# Variants of a minibinder against a Lacal_2735 family protein

Target, a Lacal_2735 family protein: MTNRQFFDRVVQLRRFQKEYFATRSRESLQQAKALEKEIDDEIARVQKILASREQQQPPNLFNQ

Starting binder: MSEEEIEELDELEEKLIEKGQEIAEKFGDLPGKAGELVAAALIKIAYAMLMFAAGVESGKYSFKEIKEALEEAMKVLEELEKKLSQ

Computed backbone of the complex, before any changes:
């Protein structure tokens, strides 16, 4: 997922959260919860990649 | 959390999302390390939003914890924007 695609989902989550706060509808809550899961899964994927790259980078000139 | 505290957090979140949209639009497609920094910053926004939602729904996070997360995310975005605009 691209950074722009990811943040589009973050914006959508906010919209469903606000709708839920205003209406207390079960549908809005379910849609917000579904997006929360999708976002959490993508965060876990990205953070795993970032952690892997830091471990694979050679240390700078003082790393032997 | 009081309704006034929720309203304050909602205002902070709105500003944070607006800044996140700006950064995602301007810098979201940058390659390599810069793109990774953008990804990390946008994730901080998402975490703060998830904390806010959990705090409102179940009380898992206090007002102070949510406010600090939102403010930290904004600070990270502002610093990133300065760095990427040089």
């Amino acid at each position: 997922m691209t950074n722009r695609q990811f943040f589009d989902r973050v914006v959508q989550l906010r919209r469903f959260q606000k709708e839920y706060f205003a209406t207390r509808s079960r549908e809005s809550l379910q849609q917000a919860k579904a997006l929360e899961k999708e976002i959490d899964d993508e965060i876990a994927r990205v953070q795993k990649i970032l952690a892997s790259r830091e471990q694979q980078q050679p240390p700078n000139l003082f790393n032997q | 959390m009081s309704e006034e505290e929720i309203e304050e957090l909602d205002e902070l979140e709105e500003k944070l999302i607006e800044k996140g949209q700006e950064i995602a639009e301007k810098f979201g497609d940058l390659p390599g390390k810069a793109g990774e920094l953008v990804a990390a910053a946008l994730i901080k926004i998402a975490y703060a939003m998830l904390m806010f939602a959990a705090g409102v729904e179940s009380g898992k996070y206090s007002f102070k914890e949510i406010k600090e997360a939102l403010e930290e995310a904004m600070k990270v975005l502002e610093e990133l924007e300065k760095k990427l605009s040089q």

Every complex described here was modelled, so the structures and binding outcomes are predictions, not measurements.

## G35->N/A39->K/I43->V

G35->N/A39->K/I43->V left predicted binding about the same, and the starting binder remained the parent sequence. In binder helix 2, N35 still hydrogen-bonded to target N3, and K39 reached a salt bridge with target E42. The smaller V43 kept isoleucine's contacts with target F6, I43 and V46.

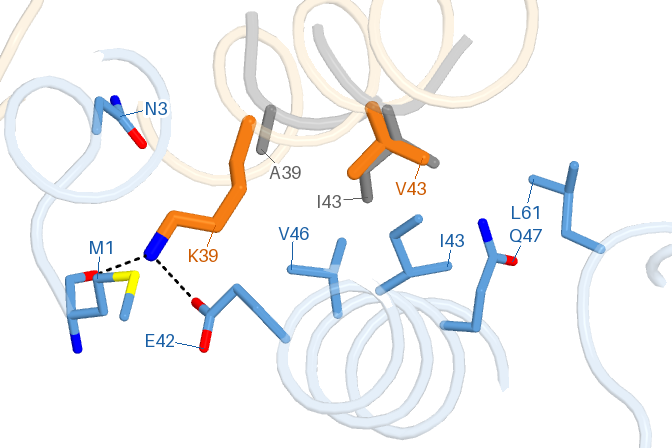
A39->K and I43->V near target N3, E42, I43 and V46, with old side chains gray, new ones orange and target residues blue. Each close-up shows one of several predicted models, with close polar atoms joined by dashes; the text follows the consensus of the predictions, so the two can differ.

## A39->S

A39->S was predicted to be harmless but was not kept. Alanine had only grazed target N3 and V46, whereas the serine hydroxyl hydrogen-bonded to N3. Contacts lost elsewhere, including binder I17 against target F7, may have offset that bond.

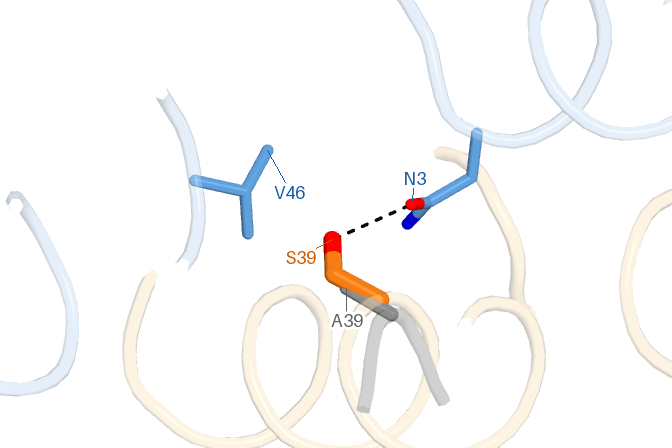
A39->S beside target N3 and V46.

## Y47->E

Y47->E gave a better predicted binder and became the parent sequence. The helix 2 tyrosine had made little contact with target I43, while glutamate formed a hydrogen bond to target Q47. The gain may reflect that bond, the removal of a bulky ring that packed poorly, or both.

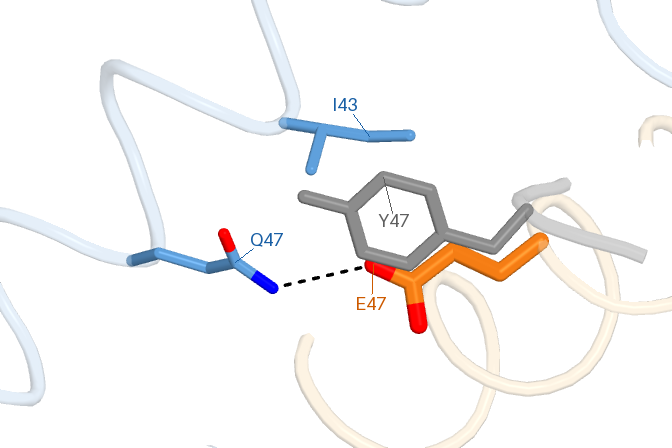
Y47->E with target I43 and Q47.

## D10->V/E25->W/L42->P

The candidate carrying D10->V/E25->W/L42->P was a far poorer predicted binder. In binder helix 1, V10 traded a salt bridge with target K18 for contact with target F21, and W25 found no stable partner. P42 still met target F6 and F7 but lost leucine's contact with N3, and the binder shifted on the target. Proline lacks the amide hydrogen that a helix needs, so distortion of helix 2 is a plausible cause, though it was not tested alone.

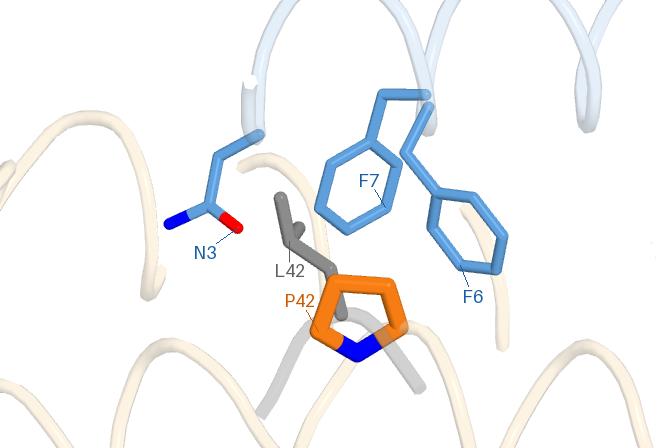
L42->P against target N3, F6 and F7.

## E25->R/A39->R/E47->M

E25->R/A39->R/E47->M made little predicted difference and was set aside. Binder R39 hydrogen-bonded to the target's N-terminal residues and paired with target E42, but also approached the like charge of target R45. M47 exchanged the hydrogen bond to target Q47 for packing against target I43, and position 25 stayed peripheral. Gains and losses may have cancelled.

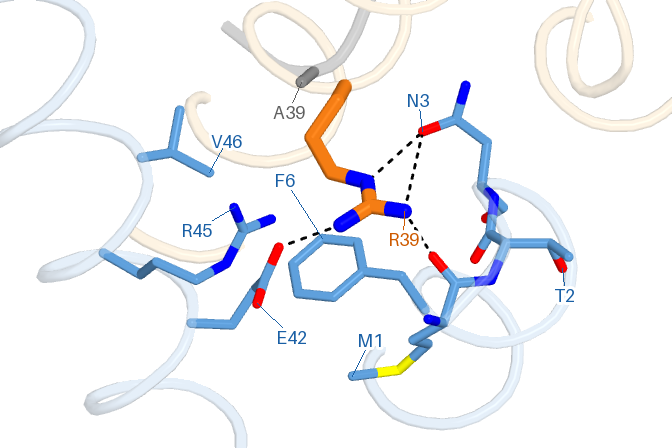
A39->R among target M1, T2, N3, F6, E42 and R45.

## G20->Y

G20->Y was neutral in the prediction, so the parent sequence stood. The new helix 1 ring lay against target F7, which glycine had scarcely reached. There was apparently room for a large side chain, but filling it brought no net benefit.

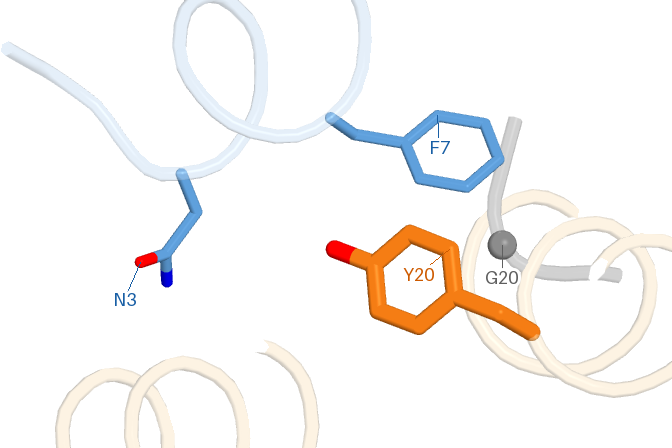
G20->Y near target N3 and F7.

## I43->L

I43->L was predicted to be very harmful. Binder I43 had rested against target F6, I43 and V46, and leucine kept the aliphatic partners but lost F6. Because the two side chains are isomers, shape is the likely explanation: branching next to the backbone seems to fit this hydrophobic patch.

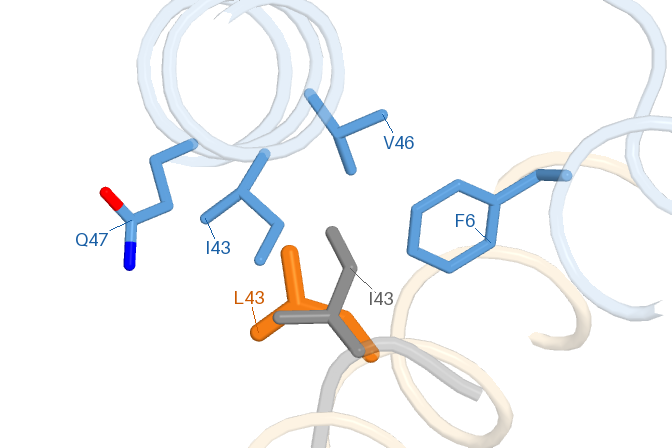
I43->L facing target F6, I43 and V46.

## A46->K

A46->K produced a poorer predicted binder. The helix 2 alanine had sat against target F6 and V10. Lysine left F6, extended to target I39 and I43, and formed a salt bridge with target D40, while binder E47 lost its hydrogen bond. The charge pair probably could not repay the cost of fitting a long side chain into a tight, nonpolar site.

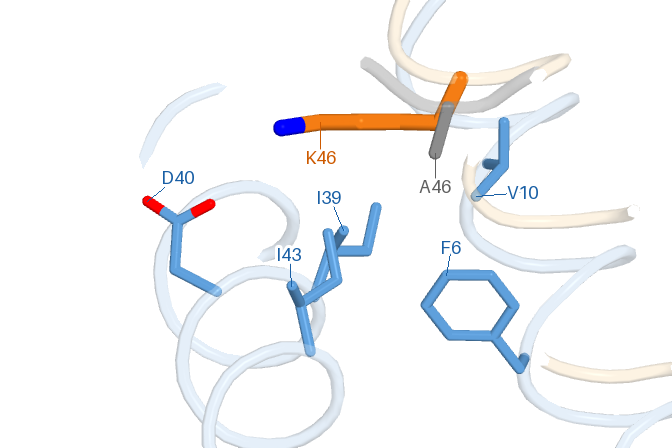
A46->K with target F6, V10, I39, D40 and I43.

## I43->M

With I43->M, predicted binding weakened. Methionine touched target F6, I43 and V46 just as isoleucine had, so its partners do not explain the result. A flexible, unbranched chain may fill the same space less snugly.

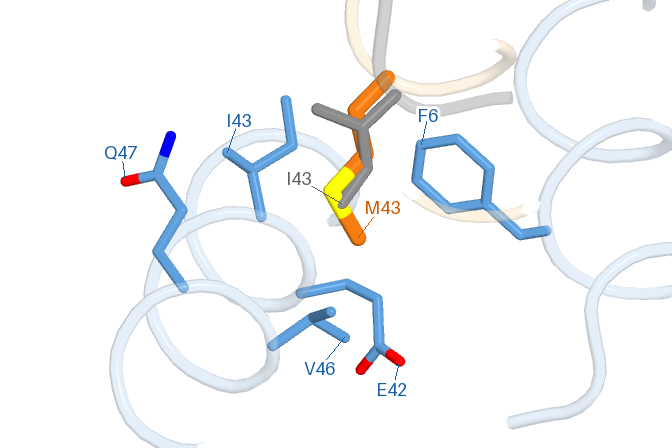
I43->M beside target F6, I43 and V46.

## G20->I/E47->L/M49->Y

G20->I/E47->L/M49->Y was a much poorer predicted binder. In the parent sequence, G20 lay near target F7, E47 bonded to target Q47, and M49 leaned on target R14. The candidate could not be placed reliably on the target, so its contacts are unknown and no single change can be blamed.

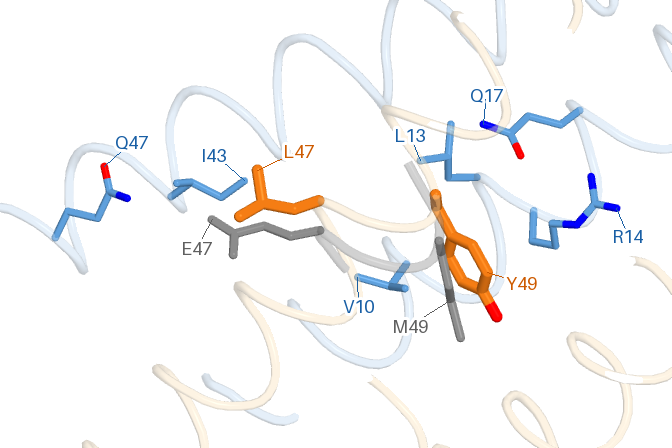
M49->Y and E47->L with target V10, L13, R14, I43 and Q47.

## G28->Y

The loop change G28->Y was predicted to be harmful. Tyrosine lay against target R4, but glycine's backbone hydrogen bond to target N3 disappeared. That bond had also been lost with G20->Y at no evident cost, so the penalty may instead reflect a loop conformation that favors glycine.

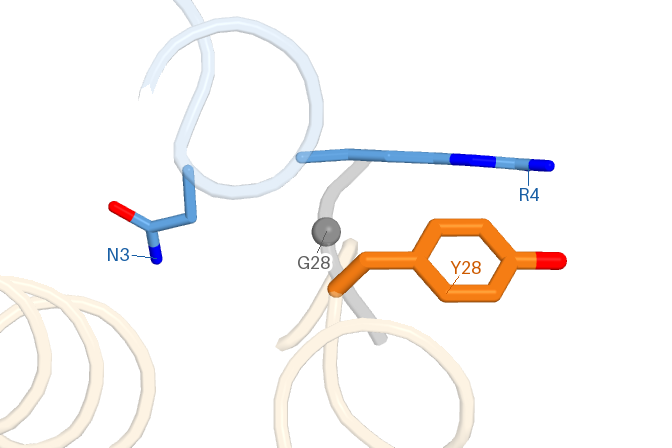
G28->Y next to target N3 and R4.

## E13->D

E13->D appeared harmless to predicted binding and was not carried forward. The helix 1 glutamate had paired with both target R14 and K18, whereas the shorter aspartate reached only R14. Binder D10 gained a salt bridge to target R14, suggesting that neighboring acids can share this basic patch in several ways.

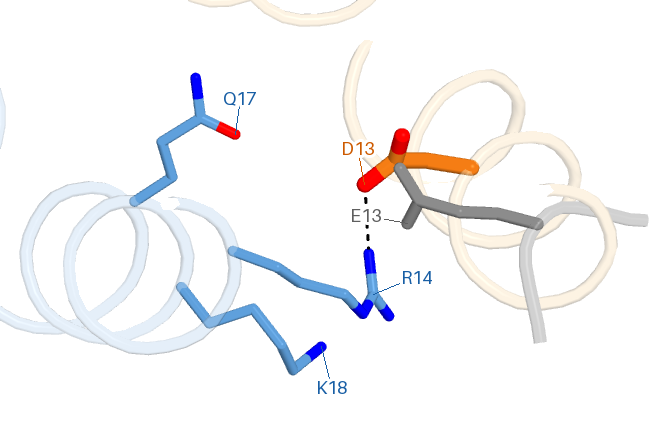
E13->D opposite target R14, Q17 and K18.

## A39->L/E47->F/F52->Y

A39->L/E47->F/F52->Y yielded a poorer predicted binder. L39 added packing against target N3, F6 and V46, F47 met target I43 in place of the bond to target Q47, and Y52 had no lasting contact. An aromatic ring at binder position 47 may be unfavorable, as Y47->E suggested, but this combination did not isolate it.

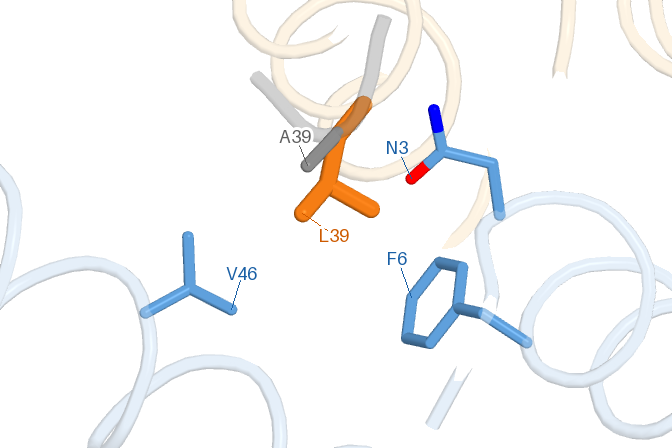
A39->L against target N3, F6 and V46.

## A46->I

A46->I was strongly harmful in the prediction. Isoleucine retained alanine's contacts with target F6 and V10 and added target I39 and I43, yet binder E47 lost its hydrogen bond and binder E36 no longer rested on target L50. Lysine had caused those same losses, which suggests that bulk here pushes helix 2 out of its preferred position.

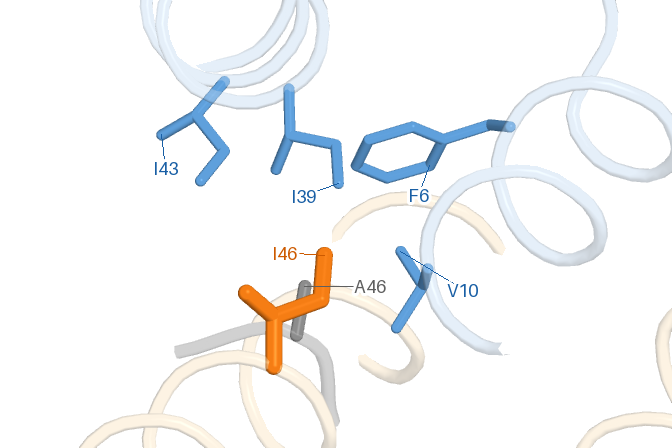
A46->I among target F6, V10, I39 and I43.

## L50->Q

L50->Q was predicted to be helpful and joined Y47->E in the parent sequence. The helix 2 leucine had pressed against target E36, whereas glutamine made no consistent contact. No new interaction explains the gain, though a polar amide may suit the surroundings of an acidic side chain better than leucine does.

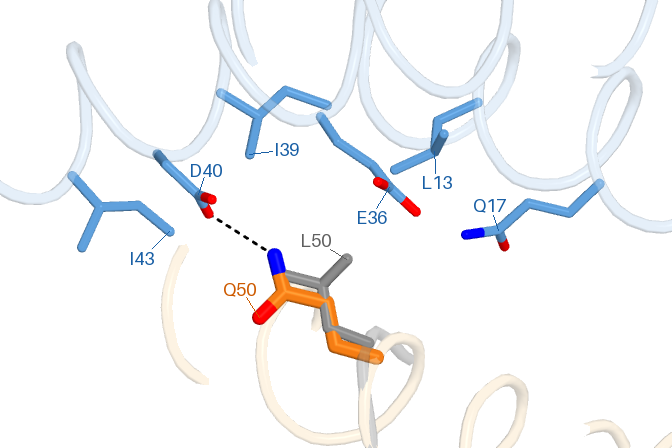
L50->Q near target L13, Q17, E36 and D40.

## A40->E/I45->A/E47->Q

A40->E/I45->A/E47->Q made a better predicted binder, and all three changes were kept. Binder position 40 still only brushed target L50, A45 gave up most of isoleucine's contact with target F7, and Q47 lay loosely by target I43 and Q47. The hydrogen bond from binder E47 had already faded in the parent sequence. Elsewhere, binder M49 gained packing against target F7 and V10, and binder Q50 against target L13. Helix 2 may have settled more closely, but the credit cannot be divided among the changes.

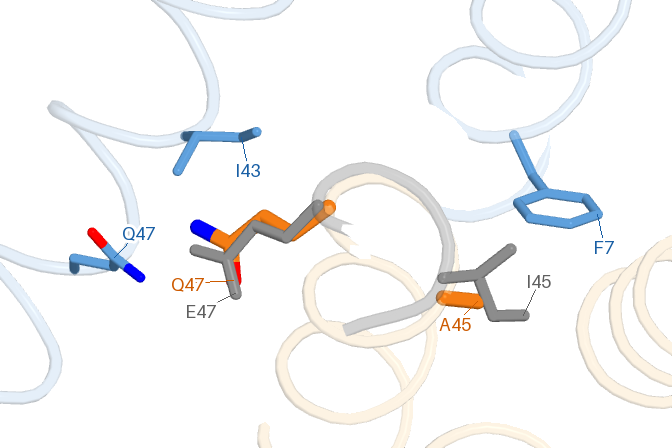
E47->Q and I45->A with target F7, I43 and Q47.

## A40->E/I45->A/Y47->Q/L50->Q

The best candidate carried these four changes from the start and was a far better predicted binder, with a confidently modelled interface.

Its sequence: MSEEEIEELDELEEKLIEKGQEIAEKFGDLPGKAGELVAEALIKAAQAMQMFAAGVESGKYSFKEIKEALEEAMKVLEELEKKLSQ

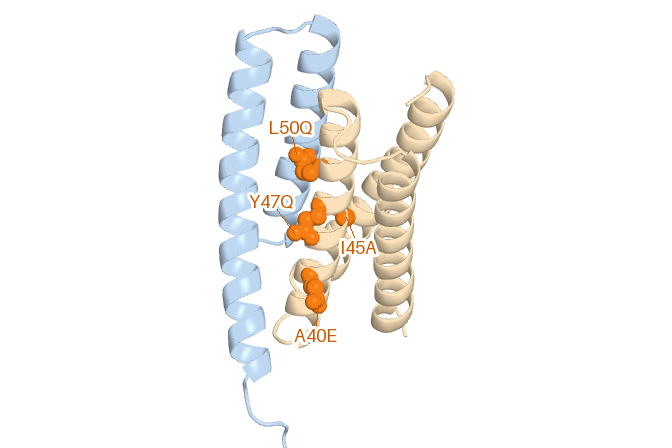
The whole final complex, with the target pale blue, the binder pale orange and side chains that differ from the start as orange spheres.

## What the target wants from a binder

The predictions favored a closely fitted hydrophobic face on binder helix 2, with L42, I43, A46 and M49 covering target F6, F7, V10, I43 and V46. Shape appeared to matter more than added contact. Binder position 43 favored isoleucine over leucine or methionine, while valine, also beta-branched, was tolerated in a combination. Position 46 favored the small alanine over both larger replacements.

Around that core, the predictions favored polar side chains. In the best candidate, binder D10 and E13 met the basic patch of target R14 and K18, binder E36 paired with target R53, and binder Q50 hydrogen-bonded to target Q17. Glutamate or glutamine suited binder position 47, and the backbones of binder G28 and G35 held target N3.

The models argued against bulk at binder position 46, tyrosine in place of loop G28 and, less certainly, proline at 42 or an aromatic ring at 47. Candidates that added contacts from binder positions 20 or 39 brought no predicted gain.